# Minibinder design against an HPt domain-containing protein

The target is an HPt domain-containing protein from Colwelliaceae.

Target sequence: MANFNGIDFDVGVSNVLGDEALFKEILVMFYQDHYLDGDKLQSAIQEKDIDSVKHIVHTLKGVACSVGAIDLFEATKVFDLAVNDDKREDFDRLFSKLSPEINRVMKGIELLLDVS

Starting minibinder: VSPLSIAERLAEKYRERGFRVRLYEENGFYVIEDEETGRILPVIRKRSGRRPFFLAFNMDREEFKRL

Predicted structure:
Amino acid sequence: MANFNGIDFDVGVSNVLGDEALFKEILVMFYQDHYLDGDKLQSAIQEKDIDSVKHIVHTLKGVACSVGAIDLFEATKVFDLAVNDDKREDFDRLFSKLSPEINRVMKGIELLLDVS
Amino acid sequence: VSPLSIAERLAEKYRERGFRVRLYEENGFYVIEDEETGRILPVIRKRSGRRPFFLAFNMDREEFKRL
């Protein structure tokens, strides 16, 4: 299964040198610490907490590529650039693009947890 | 499962495939470095406080310094 809910499973397993069990463990750790990122990012934008916006987006960008979530990575990359350029007027629009990708990936991991 | 156990398993996987790698700690991360090229392979955040899980592959030294 090359892409499941925005996760390219082959890429993710390749990053860990073919160890599928390890990749699944990594997905669980990613879910546990990041499943609320959409909610947290939305709150940070509303509260104008720019440091939190930067931290959430930057961290998520780095991890998304590692777990094979290329669409999520691209959305966080665009948002991260806007944060670095201080384009705060774009945050709501960029969130509307990023949030569905976070939700899609997290749902995919939830389905994996239910199967195992 | 812990960030350290992930780092140790990845380092062993690299060695099984013939890489010479060094696993060490720097700036709150476990780092796996290719000894032949000096390139950082993965970095994994140590479990410390409230910092969320972080794993990245093939990061250059300048990017790592900014983490």
């Amino acid at each position: 299964m090359a892409n499941f809910n925005g996760i390219d499973f082959d890429v993710g397993v390749s990053n860990v040198l073919g160890d599928e069990a390890l990749f699944k463990e990594i997905l669980v750790m990613f879910y546990q610490d990041h499943y609320l990122d959409g909610d947290k990012l939305q709150s940070a934008i509303q509260e104008k907490d720019i440091d939190s916006v930067k931290h959430i987006v930057h961290t998520l960008k780095g991890v998304a590529c590692s777990v094979g979530a290329i669409d999520l990575f691209e959305a966080t990359k665009v948002f991260d650039l806007a944060v670095n350029d201080d384009k705060r007027e774009d945050f709501d629009r960029l969130f509307s693009k990023l949030s569905p990708e976070i939700n899609r990936v997290m749902k995919g991991i939830e389905l994996l947890l239910d199967v195992s | 499962v812990s960030p350290l156990s992930i780092a140790e398993r990845l380092a062993e996987k690299y060695r099984e495939r013939g890489f010479r790698v060094r696993l060490y700690e720097e700036n709150g991360f476990y780092v796996i470095e290719d000894e032949e090229t000096g390139r950082i392979l993965p970095v994994i955040r140590k479990r410390s406080g409230r910092r969320p899980f972080f794993l990245a592959f093939n990061m250059d030294r300048e990017e790592f310094k900014r983490l």

All structures and changes in binding described here were computed, not measured.

## Trial 1

The binder substitutions K13L + F54H greatly reduced predicted binding relative to the parent (the best design so far, here the starting one). In helix 1, K13 had lain against target L17 and formed a salt bridge with target D19. In strand 4, F54 had rested on target T59 and G62. Leucine removes the charge, and histidine is more polar than phenylalanine, but the variant could not be placed reliably and neither could be blamed alone.

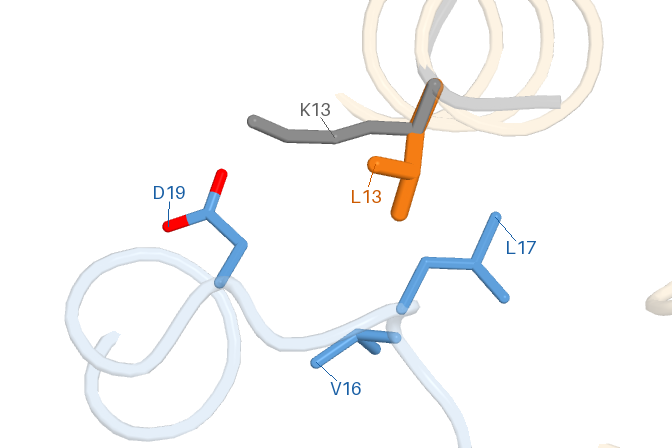
K13L near target V16, L17 and D19, with the variant laid onto the parent's pose (old side chain gray, new one orange, target residues blue). Only one of the repeated predictions is pictured each time, with dashes for its possible hydrogen bonds; the discussion ignores those that don't recur across predictions.

## Trial 2

L55W + F57Y was disfavored by the calculation. In strand 4, L55 had touched target I26 and made a backbone hydrogen bond to target S66, whereas tryptophan lay against target G62 instead. Y57 lost the contact with target N15 and only grazed S66. Binder F53 and F54 also lost packing, suggesting that the larger side chains unseated the strand.

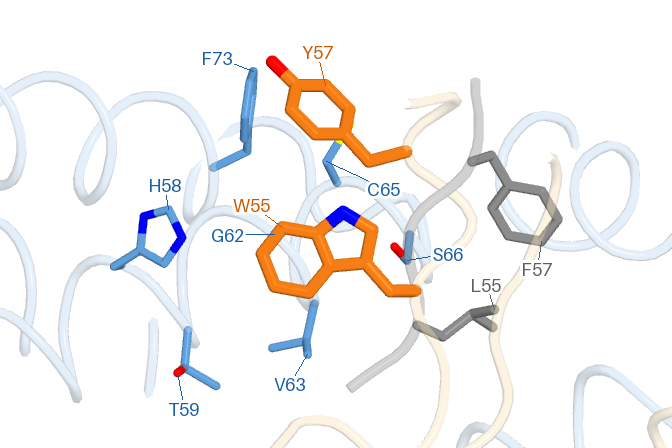
L55W + F57Y with target H58, T59, G62, V63, C65, S66 and F73.

## Trial 3

I6M + K13L gave a poorer predicted binder. In helix 1, methionine kept the isoleucine's contacts with target L22, I26 and M29 and also reached target E25. L13 stayed against target D19 but lost the salt bridge and the contact with target L17. Either that loss or methionine's greater flexibility could have contributed.

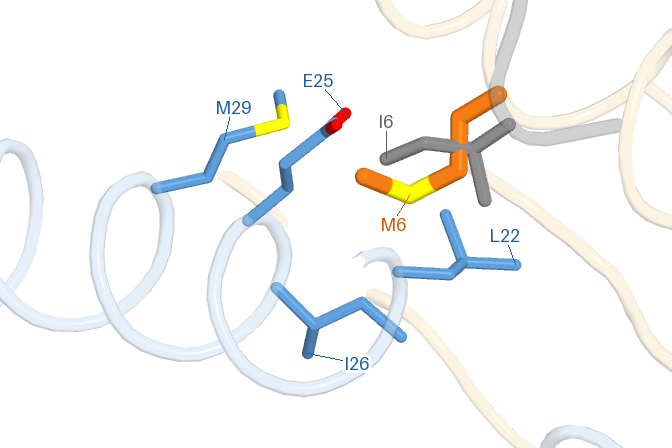
I6M beside target L22, E25, I26 and M29.

## Trial 4

L10N + R17V was expected to hurt binding severely. Both positions lie in helix 1, where L10 had nestled against target V16 and L22, and R17 against target L17. The variant had no dependable binding geometry. Asparagine is a poor partner for nonpolar side chains, and valine is short and weakly suited to helices, so either may have been costly.

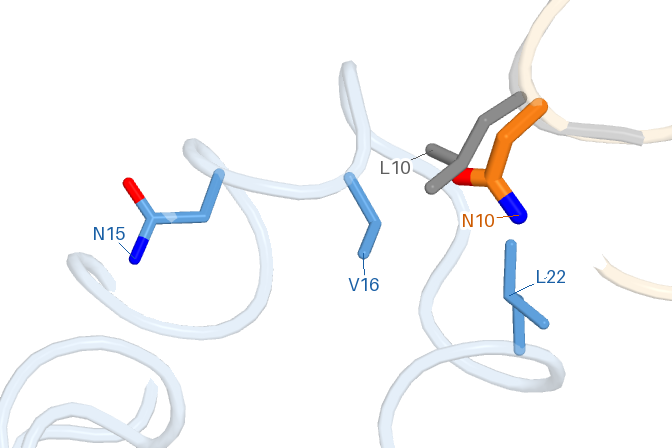
L10N near target N15, V16 and L22, with the variant superimposed on the parent's pose.

## Trial 5

With L10I + P52V, predicted binding fell sharply. I10 kept the contact with target V16 but lost target L22, and binder R9 lost its salt bridge to target D19. In the loop before strand 4, P52 had rested on target H34, while valine only brushed that area. Both substitutions were nonpolar, so leucine's shape or proline's rigidity may have mattered.

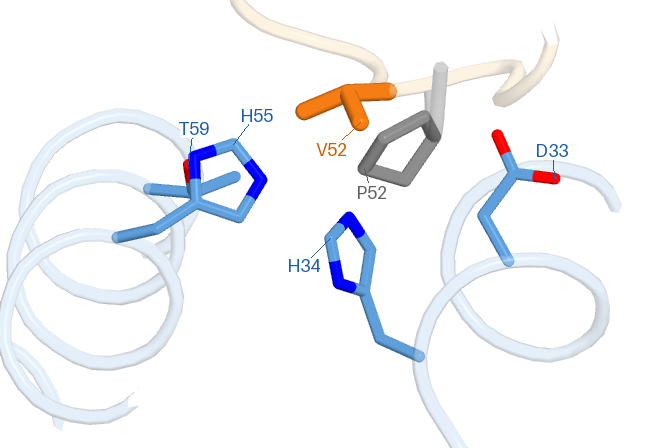
P52V among target D33, H34, H55 and T59.

## Trial 6

K13E + F54S was strongly disfavored by the calculation. No trustworthy complex emerged. In the parent's arrangement, glutamate would put a negative charge beside target D19, and serine would leave target T59 and G62 without their aromatic cover. Both are plausible liabilities.

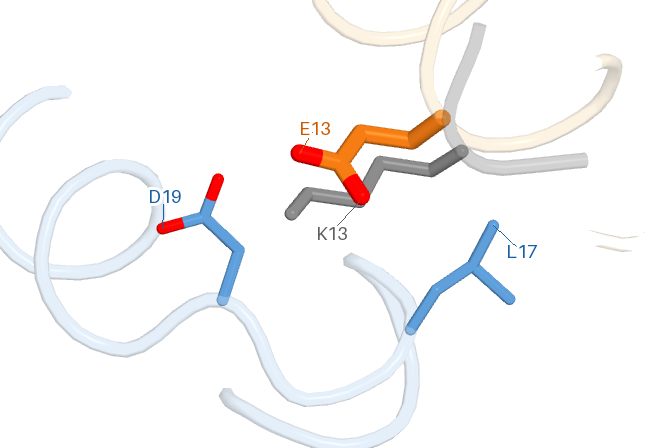
K13E next to target L17 and D19.

## Trial 7

V1K + R17H improved predicted binding, and the variant became the parent. At the binder's N-terminus, valine had lain against target E25 and M29, which lysine scarcely touched. H17 preserved the arginine's contact with target L17, and binder L55 gained packing against target S66. These small shifts did not clearly explain the gain or show which substitution produced it.

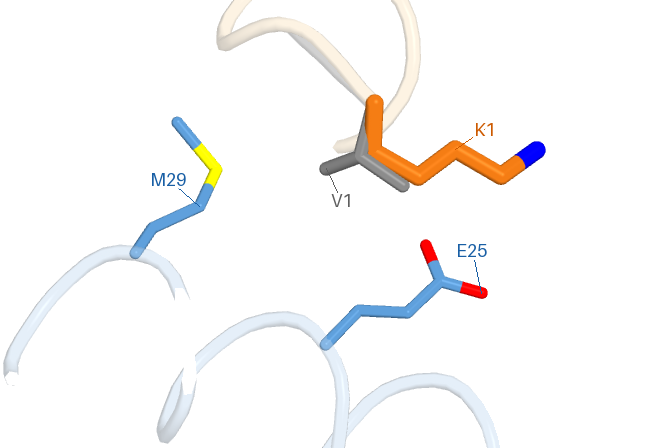
V1K near target E25 and M29.

## Trial 8

P3R + F54H made a much poorer predicted binder. Near the start of helix 1, arginine kept the proline's contact with target M29 and added a salt bridge to target D33. H54 retained target T59 but lost G62. Binder I6 also left target I26, and binder R9 left target D19 and L22. The new salt bridge apparently could not offset looser packing along the helix and strand.

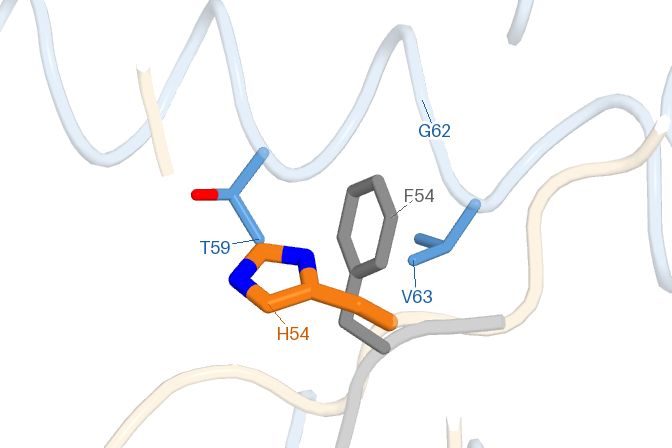
F54H with target T59, G62 and V63.

## Trial 9

K13L + F57L was expected to hurt considerably. The binder adopted a different pose: L13 met target N15 instead of L17 and D19, while L57 moved from target N15 and S66 to M29, F30 and V63. The aromatic ring at position 57 may have helped fix the original orientation, although both substitutions accompanied the move.

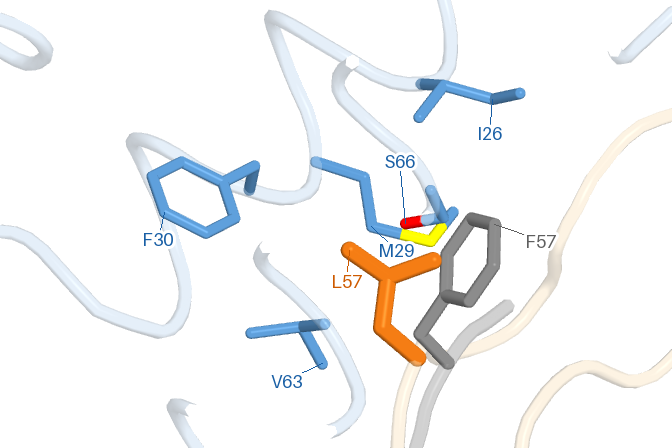
F57L with target I26, M29, F30, V63 and S66, with the parent laid onto the new pose.

## Trial 10

Predicted binding was greatly reduced by R47L + R51S. These loop arginines had only skimmed the target, R47 at M29 and R51 at D33 and H55. L47 made no persistent contact, and S51 just grazed D33. Target V63 switched from binder F53 to F54, and binder L55 lost its packing on target S66. The direct contacts explained little, but the arginines may have supported the loop's shape or complemented the acidic target.

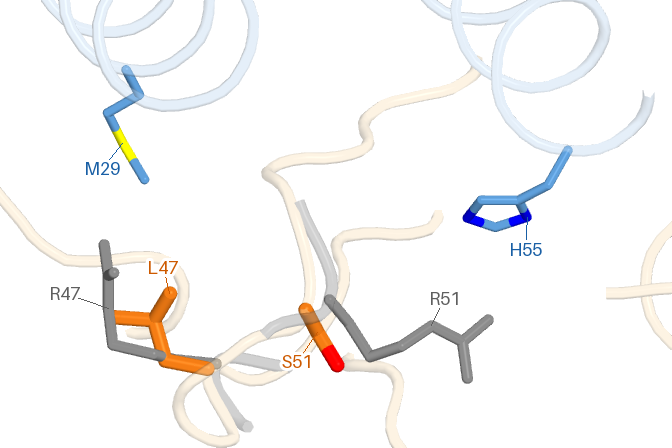
R47L + R51S near target M29 and H55.

## Trial 11

The calculation heavily disfavored F57S + L67F. Serine gave up the phenylalanine's contacts with target N15 and S66, while the C-terminal F67, like the leucine before it, hardly reached target H58. Binder R45 and R50 found target D33 and H55, respectively, but binder I6 lost target I26 and M29, and binder P52 lost target H34. Removing the ring at position 57 seemed the likelier cause.

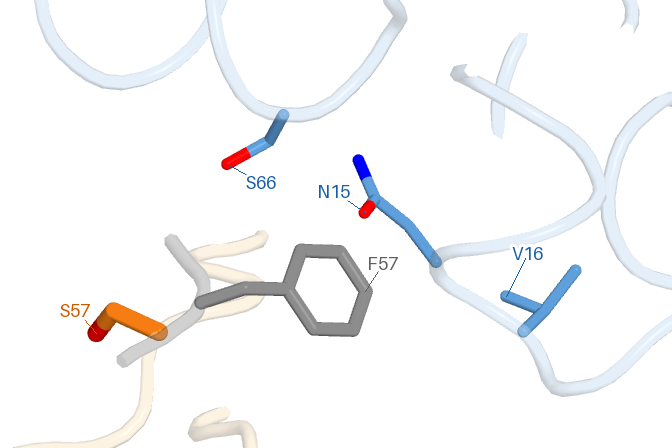
F57S beside target N15, V16 and S66.

## Trial 12

H17V + F57S also yielded a far poorer predicted binder. The substitutions shortened the side chains that had met target L17 from helix 1 and target N15 and S66 from strand 4. The binder's placement became too uncertain to read new contacts. Each substitution had already appeared in a strongly disfavored pair (valine in trial 4), so their effects could not be separated.

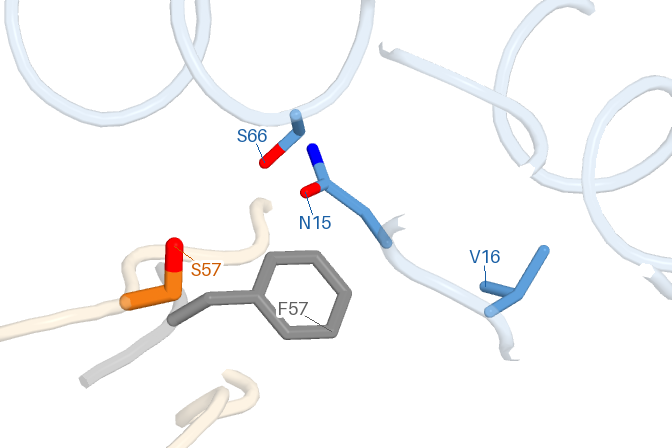
F57S with target N15, V16 and S66.

## Trial 13

K13L + P42A was favored by the calculation and became the new parent. L13 rested against target D19 without the lysine's salt bridge or its contact with target L17, and binder L55 lost packing on target S66. Position 42, in strand 3, had no lasting target contact as either residue.

The contacts did not account for the gain. Alanine restores a backbone NH and may have regularized the strand, while leucine suits a helix, but neither was tested alone. The salt bridge at position 13 was evidently dispensable here, which cast more suspicion on the partners of K13L in trials 1, 3 and 9.

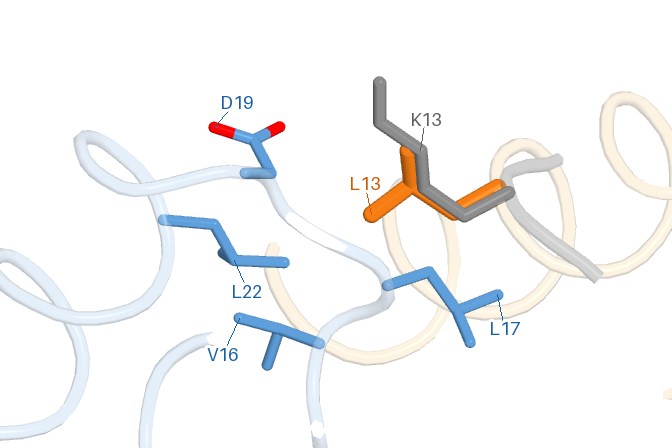
K13L among target V16, L17, D19 and L22.

## Trial 14

P52K + F57Q reduced predicted binding by a wide margin. K52 traded the proline's packing on target H34 for a backbone hydrogen bond and brought its positive charge near target K40. Q57 hydrogen-bonded to the backbone of target N15 in place of the aromatic packing. Binder R45 gained a salt bridge to target D33, but binder F54 displaced F53 from target I26 and M29, and binder I6 lost I26. The polar gains seemed a poor exchange for the original nonpolar fit.

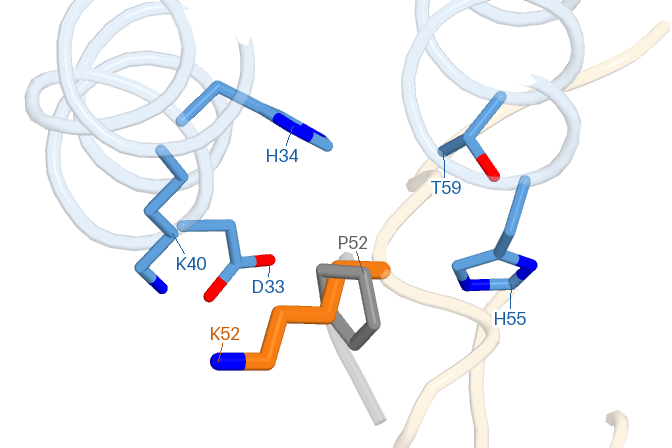
P52K with target D33, H34, K40, H55 and T59.

## Trial 15

P3R + R51E was expected to hurt binding. This time R3 had no stable contact, forfeiting the proline's hold on target M29. Position 51 went from grazing target D33 to grazing target H55. Binder L13 gained target V16 and L17, and binder R47 gained D33, but binder I6 and R9 lost the same contacts as in trial 8. That recurrence suggested that P3R shifted helix 1, although the charge reversal may also have contributed.

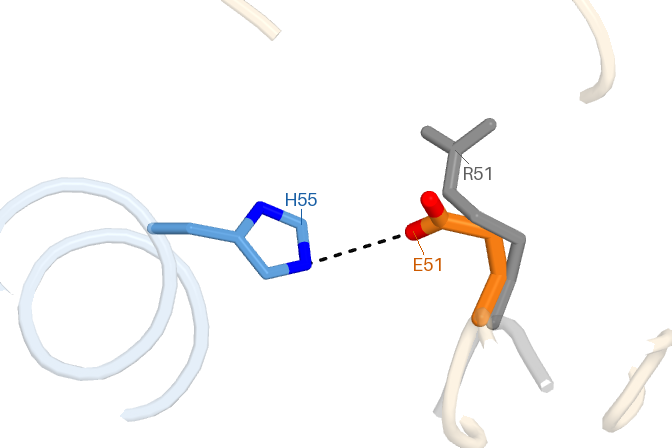
R51E near target H55.

## Trial 16

I6T + A56H left predicted binding essentially unchanged, and the parent was retained. The smaller threonine kept target I26 and M29 but lost L22. In strand 4, where alanine had only brushed target S66, histidine hydrogen-bonded to the backbone of target G62. Binder P3 lost target M29, and binder F54 lost target T59. The new hydrogen bond may have balanced the reduced packing.

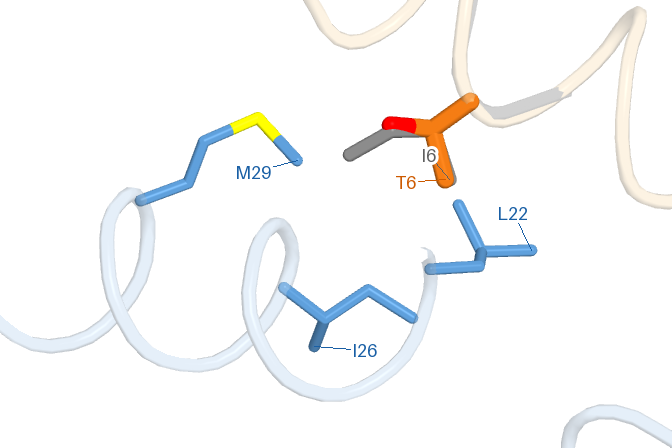
I6T beside target L22, I26 and M29.

## The best design and what the target favors

The best design came from trial 13 and carried V1K + K13L + R17H + P42A. It was a much better predicted binder than the starting design, with a confidently modelled interface.

Final sequence: KSPLSIAERLAELYREHGFRVRLYEENGFYVIEDEETGRILAVIRKRSGRRPFFLAFNMDREEFKRL

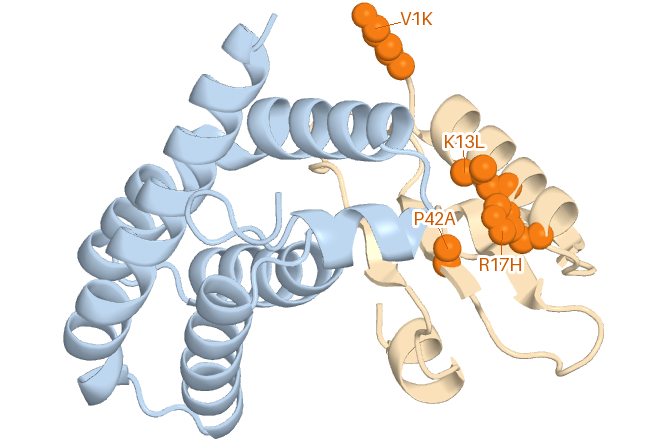
The final complex, with the target pale blue, the binder pale orange and the side chains that differ from the start as orange spheres.

Because substitutions came in pairs, preferences at single positions remain inferences. Along binder helix 1, the predictions favored proline at 3 against target M29, isoleucine at 6 against target L22, I26 and M29, and leucine at 10 against target V16 and L22. Binder R9 supplied the salt bridge to target D19, and binder Y14 and H17 covered target L17. Position 13 accepted leucine, and threonine at 6 was tolerated alongside A56H.

The other half of the interface was binder residues 52 to 57. P52 rested on target H34, and F53 covered target I26, M29, F30 and D33, with backbone hydrogen bonds to D33 and H34. L55 touched target I26 and bonded through the backbone to target S66. The predictions favored phenylalanine at both 54 (against target T59, G62 and V63) and 57 (against target N15 and S66), since every variant replacing either was disfavored.

The predictions argued against polar residues at binder positions 10, 54 and 57, tryptophan at 55, valine at 17, and replacing P3, P52 or R51. They favored preserving the close nonpolar fit of helix and strand over adding salt bridges that came at its expense.